The target is a helix-turn-helix transcriptional regulator from Eubacteriales, possibly one domain of the full protein. Its site is a mostly helical surface, with a nonpolar patch bordered by charged side chains and loops.

Target sequence: MGKELQKRKERRGNTLHVDVNRLKGKTVERGMTGEEMAKELGISQSTYYRKLGSGGVTFTLAQTFKIADILNLSESERIAIFFAD

The starting binder is a nanobody: QVQLVESGGGLVQAGGSLRLSCAASGFTGSIIGDWWYRQAPGKEREWVAAIFKRSGRAWYADSVKGRFTISRDNAKNTVYLQMNSLKPEDTAVYYCNVLERTGPSQFEEYWGQGTQVTVSA

In silico complex, binder last:
């Protein structure tokens, strides 16, 4: 019971701002679809697109770093996409 | 067993300073970095500051730039948030978040219990 509430709390995003357009661009550049990204993240396709449509603010910190690994992003690219001011 | 212990919160007058600490222990994987967040009553949790462990690179939300400094003591595995020139709008519960890499594309987040910061006018 408490673990499920904790999981819901952690499901809310921990990133301040995501440059969704740049994220989409890098996804295409790496030959990935949104469907494939969702699969790699272990979430449904509808959940992935909803997170993008909300400006990416509901991605967890762990999810953003997993995305960065999937897309082979440099440290500078990770900051530009996930930790912009 | 991973543990994060936050401390340093309290009540302070506007213009004052506080130093928050987050002491981490029990990690078996690689710590990537440390993030501070805050949540005011009735508001969404917002990011405040972050630091990468390896590079020591730090960055801040616009609302706190020039007033807050994040730093890390790697020997003590402790992250600090020095908060200067505090304003009433800085009033919130402050949370430490540590990101651990536990394997190939495998990450775990750990949250502290939160420490209250109250800034009176």
């Amino acid at each position: 019971m408490g673990k499920e509430l904790q999981k819901r709390k952690e499901r809310r995003g921990n990133t301040l701002h995501v440059d969704v357009n740049r994220l989409k661009g890098k996804t295409v550049e790496r030959g990935m679809t949104g469907e494939e990204m969702a699969k790699e993240l272990g979430i449904s396709q509808s959940t992935y697109y909803r997170k993008l449509g909300s400006g990416g603010v509901t991605f967890t910190l762990a999810q953003t770093f997993k995305i960065a690994d999937i897309l082979n992003l440099s440290e500078s690219e990770r900051i530009a996409i996930f930790f912009a001011d | 067993q991973v543990q994060l212990v936050e401390s340093g919160g309290g009540l302070v007058q506007a213009g004052g300073s506080l130093r928050l600490s987050c002491a981490a222990s029990g990690f078996t994987g690689s710590i990537i970095g440390d993030w501070w967040y805050r949540q005011a009553p009735g508001k969404e949790r917002e990011w405040v500051a972050a630091i990468f462990k390896r590079s020591g690179r730090a960055w801040y939300a616009d609302s706190v730039k020039g007033r807050f400094t994040i730093s890390r003591d790697n020997a003590k595995n402790t992250v600090y948030l020095q908060m200067n020139s505090l304003k009433p709008e800085d009033t919130a519960v402050y949370y430490c978040n540590v990101l651990e890499r536990t394997g190939p594309s495998q990450f775990e987040e750990y949250w502290g219990q939160g420490t209250q910061v109250t800034v009176s006018a």

Numbering runs sequentially along each chain and follows no antibody scheme. All structures and changes in binding are computed predictions, unconfirmed by measurement.

At the start, binder residues I32, W35, F52, L99 and F107 surround target F65, while binder E109 meets the backbone of target L61 and A62. Each mutant is made from, and compared with, the best design so far, called the template.

The complex bearing F107S is predicted to be far looser than that of the template. In CDR3, the F107 ring lies across target A62, F65, K66 and D69. Serine is probably too small and polar to cover this stretch of helix, and the mutant cannot be placed reliably on the target. F107 stays.

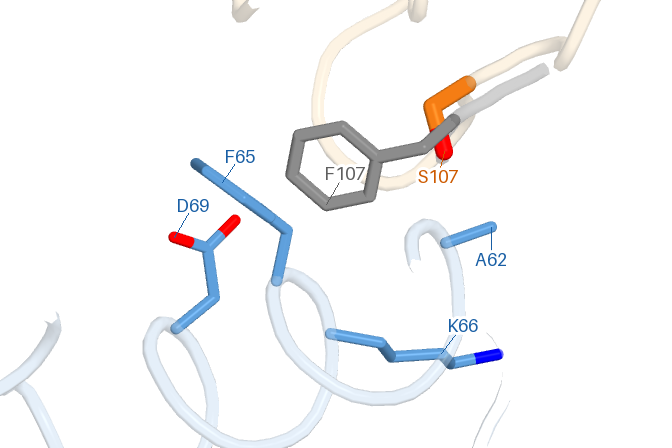
F107S is laid onto the template's pose near target A62, F65, K66 and D69, with the old side chain gray, the new one orange and target residues blue. These views use one predicted model apiece and draw its polar contacts as dashes; the description keeps to bonds found in a majority of the models.

Carrying S55T/L99P, the binder is expected to attach much less firmly, and no dependable pose emerges. S55 in CDR2 only grazes target E75, whereas L99 in CDR3 rests against target L61, A62 and F65. Proline could both remove packing and distort the backbone, although the two replacements are not tested apart. Neither is kept.

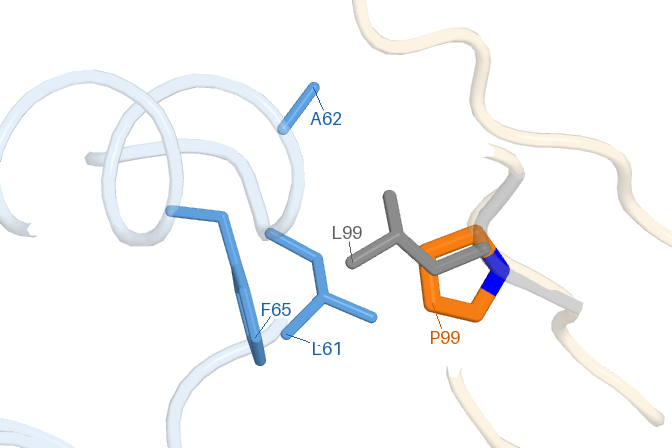
L99P is overlaid on the template's pose beside target L61, A62 and F65.

Once F52N is in the sequence, predicted affinity is essentially unchanged. This CDR2 position trades packing against target F65 for a hydrogen bond to target E75, and the binder shifts. Among other changes, binder W35 leaves target F83 and gains A62, while binder I32 moves from target F65 to D69. Gains and losses appear to cancel, and the template stands.

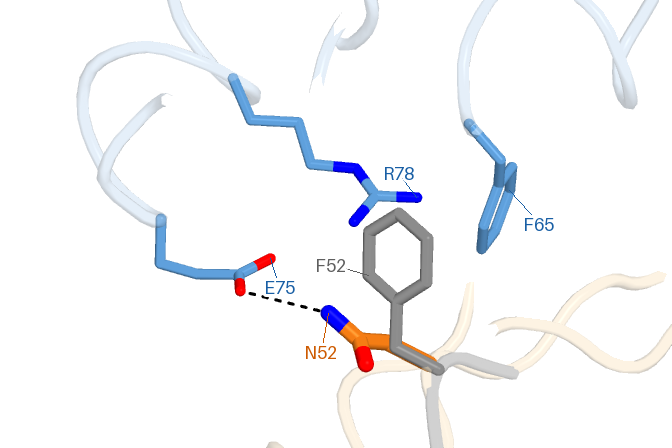
F52N is shown with target F65, E75 and R78, the old binder laid onto the new pose.

The computed effect of S55N on binding is neutral. Asparagine turns a glancing contact with target E75 into a hydrogen bond. Such a bond may do little more than replace bonds to water, and the replacement is set aside.

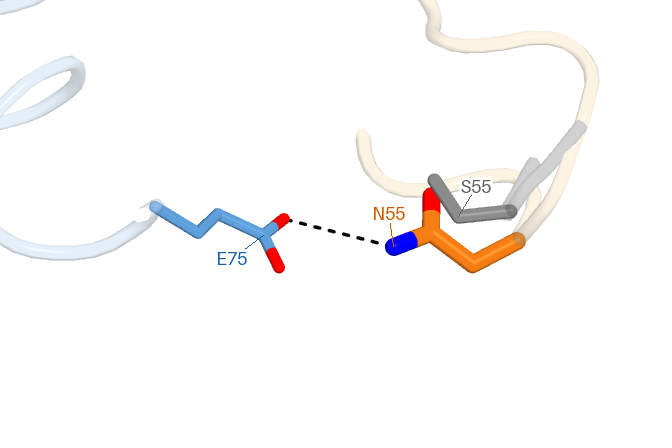
S55N is shown beside target E75.

With N97L, the modelled complex is tighter. At the base of CDR3, asparagine scarcely reaches target N14 and L61, whereas leucine packs against L61. Covering that nonpolar side chain seems to outweigh the loss of binder Y37's packing and hydrogen bond with target N14. This mutant becomes the template.

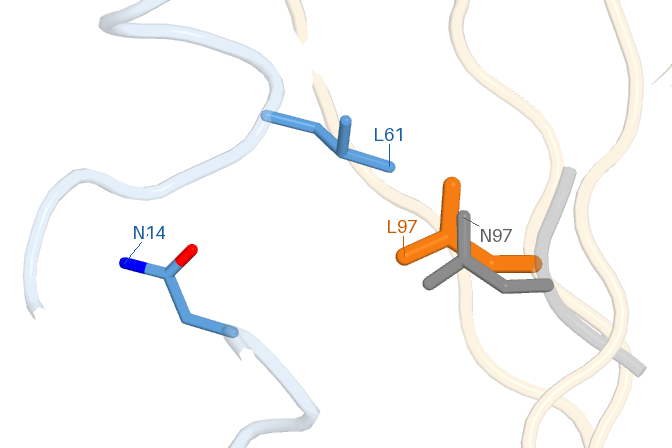
N97L is shown with target N14 and L61.

Carrying F52L, the binder is predicted to attach more firmly. In the current template the ring lies against target F65 and E75; leucine only brushes target E75 and F83, and the pose shifts. These sparser contacts do not explain the gain, though a smaller nonpolar side chain may let the binder seat better. L52 is carried forward.

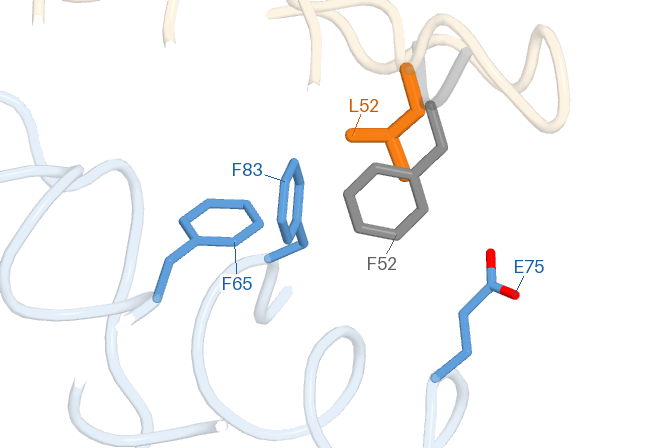
F52L is shown with target F65, E75 and F83.

Once A50I/E109Y is introduced, expected affinity is far lower, and the binder's placement becomes uncertain. A50 in CDR2 hardly meets target F83. E109 in CDR3 hydrogen-bonds to target N14 and to the backbone of L61 and A62, and also packs against the latter two. Tyrosine probably cannot reproduce this arrangement, but crowding by isoleucine may contribute too. Both are dropped.

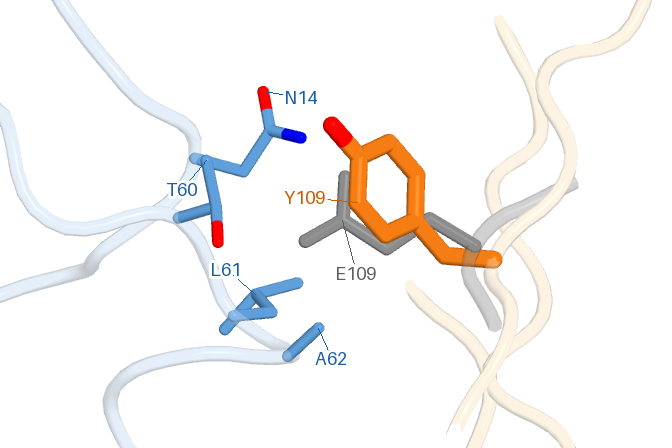
E109Y is overlaid on the template's pose near target N14, T60, L61 and A62.

The predicted effect of E109L alone is a large reduction in binding, again without a reliable pose. Leucine offers nonpolar surface, but its side chain cannot accept hydrogen bonds from the backbone of target L61 and A62. This points to the polar tip of glutamate as the important part, and E109 remains.

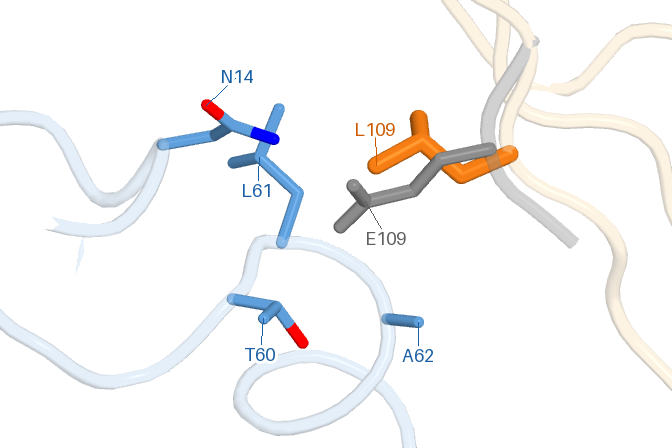
E109L is laid onto the template's pose beside target N14, T60, L61 and A62.

The complex bearing S105Y is computed to be about as tight as the template's. Here S105 in CDR3 only skims target K66 and D69. Tyrosine lies against both and reaches target I70, its backbone hydrogen-bonds to D69, and binder L99 gains contact with target L61. Why the added contacts bring no benefit is unclear, and the template is unchanged.

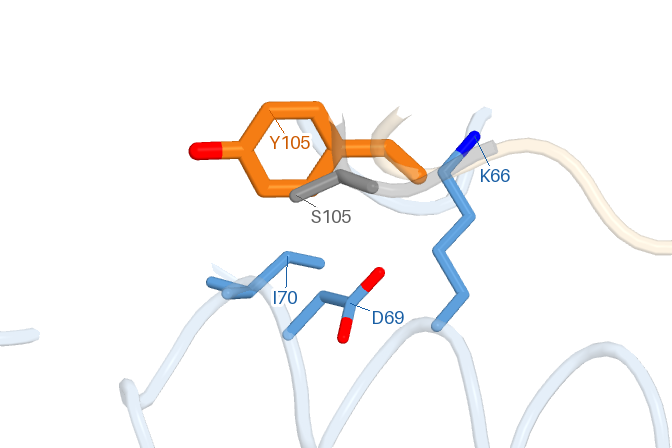
S105Y is shown with target K66, D69 and I70.

Carrying I32V, the binder is expected to attach with about equal firmness. The pose shifts, but either side chain at this CDR1 position rests on target F65, so the extra carbon of isoleucine seems dispensable. The template keeps I32.

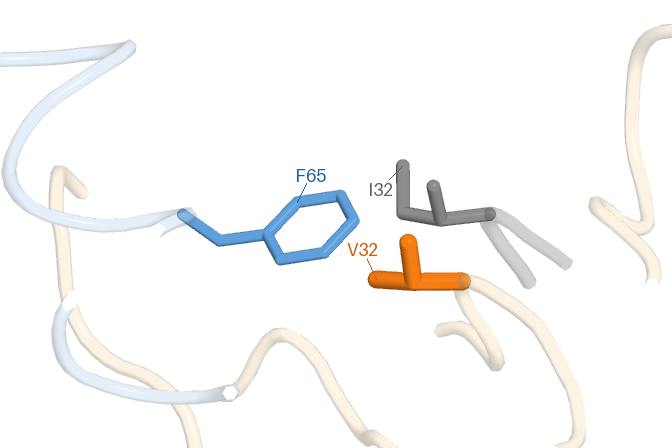
I32V is shown beside target F65.

Once L52N is in the sequence, predicted affinity is much lower. Leucine's light contacts with target E75 and F83 disappear, the binder shifts, and asparagine finds no lasting partner. The direction agrees with the earlier mutants, in which asparagine only matched phenylalanine and leucine surpassed it. A moderately sized nonpolar residue seems to fit best, and L52 is retained.

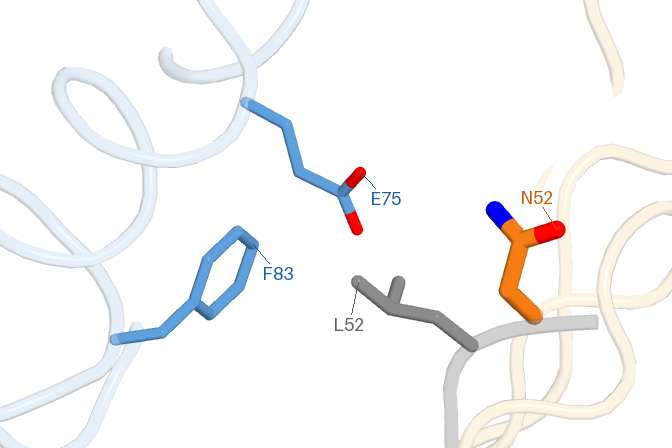
L52N is shown with target E75 and F83.

The modelled effect of S55V is an improvement in binding. Valine packs against target E75, which serine only grazes. Nearby, binder R54 gains a salt bridge to E75 and binder L52 settles on target F83, while binder R57 leaves target I79. Since asparagine's hydrogen bond brought no gain, valine may work by packing and by positioning CDR2. V55 joins the template.

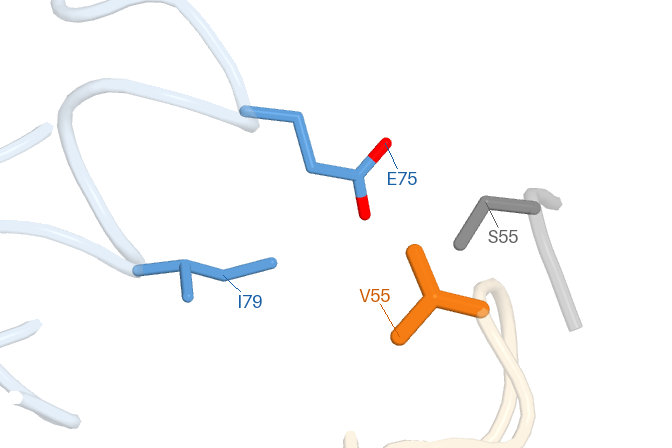
S55V is shown with target E75 and I79.

The complex bearing I32V/S105K is predicted to be tighter. V32 preserves the contact with target F65. K105 keeps serine's contact with target K66 and its backbone hydrogen bond to D69, and adds packing against target D69 and I70 and a salt bridge to E40. Because I32V was neutral earlier, as was tyrosine with similar packing, the salt bridge is a plausible cause, but S105K is not tested alone. Both replacements enter the template.

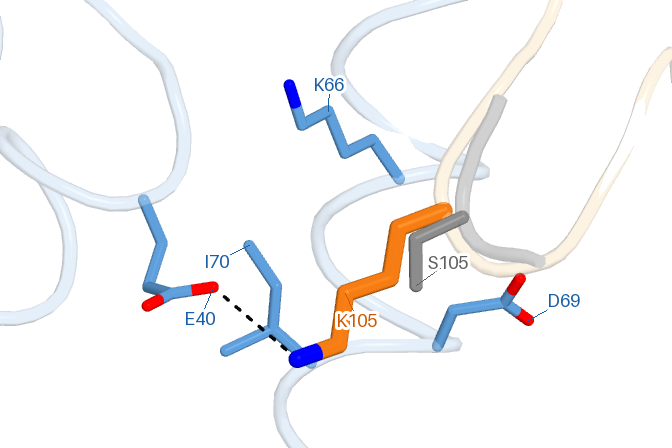
S105K is shown with target E40, K66, D69 and I70.

Carrying E109T, the binder is expected to attach far less firmly, and its pose is unresolved. Threonine can form hydrogen bonds, but it is uncharged and probably too short to reach the backbone of target L61 and A62 as glutamate does. It is rejected.

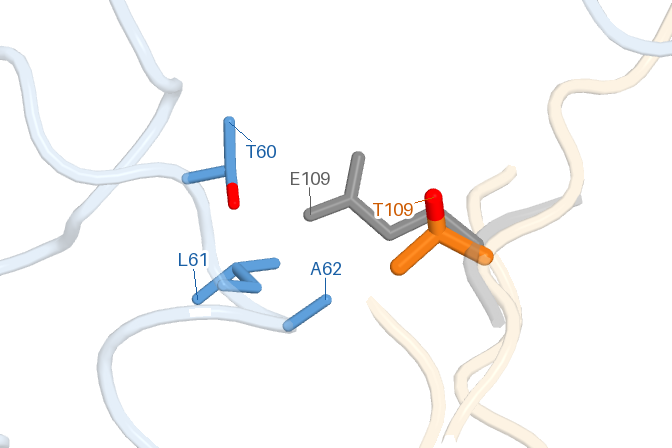
E109T is overlaid on the template's pose near target T60, L61 and A62.

Once L97N restores the starting residue, computed affinity is much lower, with no trustworthy pose. The reversal removes the leucine that packs against target L61, suggesting that this nonpolar contact still matters after the intervening replacements. L97 stays.

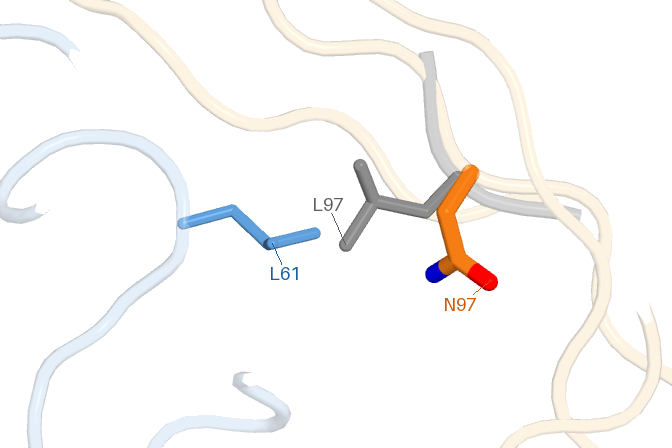
L97N is laid onto the template's pose beside target L61.

The predicted effect of E109Q is a large reduction in binding, and the mutant cannot be placed with confidence. Glutamine has nearly the size and shape of glutamate but lacks its charge. Reach alone therefore seems insufficient: the backbone NH groups of target L61 and A62, near the start of a helix, probably favor a carboxylate. The template keeps E109.

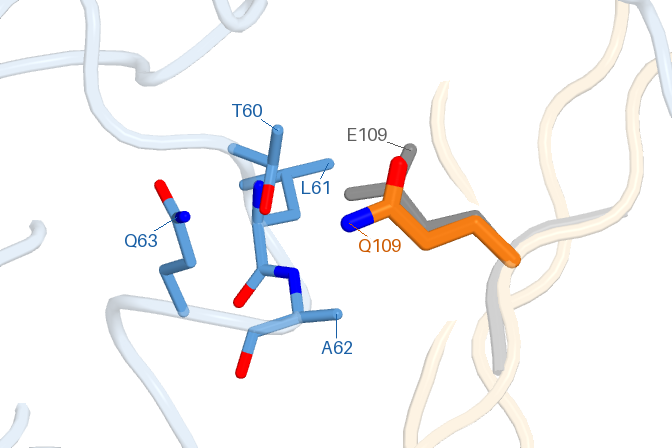
E109Q is overlaid on the template's pose near target T60, L61, A62 and Q63.

The complex bearing L52F/K105S is modelled as far looser. Phenylalanine touches target F65 and F83 as leucine does, but binder W35 loses its contact with F83. Serine retains only the backbone hydrogen bond to target D69, giving up the salt bridge to E40 and the packing against K66, D69 and I70. Either reversal could contribute, and neither is adopted.

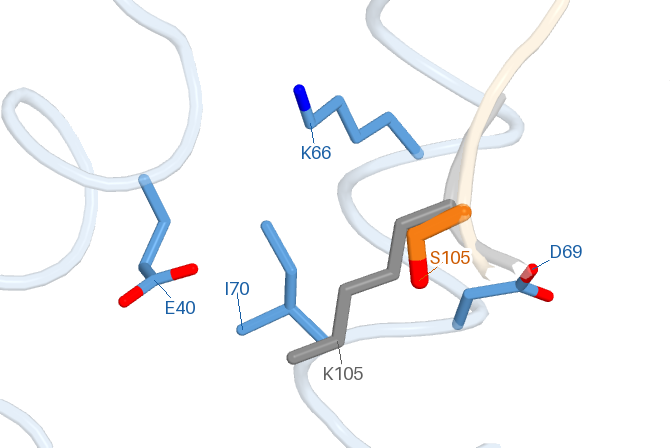
K105S is shown with target E40, K66, D69 and I70.

The best design carries I32V/F52L/S55V/N97L/S105K. It is predicted to bind far better than the starting nanobody, and its interface is modelled with confidence.

Its sequence is: QVQLVESGGGLVQAGGSLRLSCAASGFTGSIVGDWWYRQAPGKEREWVAAILKRVGRAWYADSVKGRFTISRDNAKNTVYLQMNSLKPEDTAVYYCLVLERTGPKQFEEYWGQGTQVTVSA

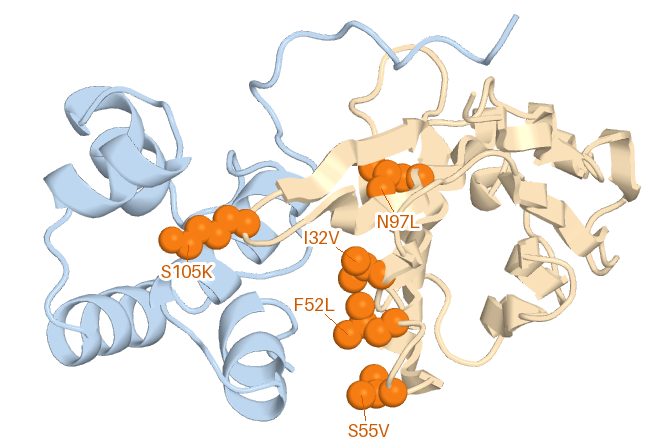
The whole final complex shows the target in pale blue and the binder in pale orange, with side chains that differ from the start as orange spheres.

The predictions favor a binder that covers target L61, A62, F65 and F83 with nonpolar side chains. Binder W35, L97, L99 and F107 provide much of this cover, with leucine preferred at 52 and either valine or isoleucine serving at 32. The clearest polar requirement is glutamate at binder position 109, facing the backbone of target L61 and A62. At the rim, the favored design places V55 and R54 against target E75, and K105 within reach of target E40.

The same predictions argue against uncharged replacements for binder E109, even glutamine, and against asparagine at 97 or in place of L52, serine at 107 and probably proline at 99. Extra contacts at the rim, such as those of binder N55 or Y105, are not by themselves enough to improve predicted binding.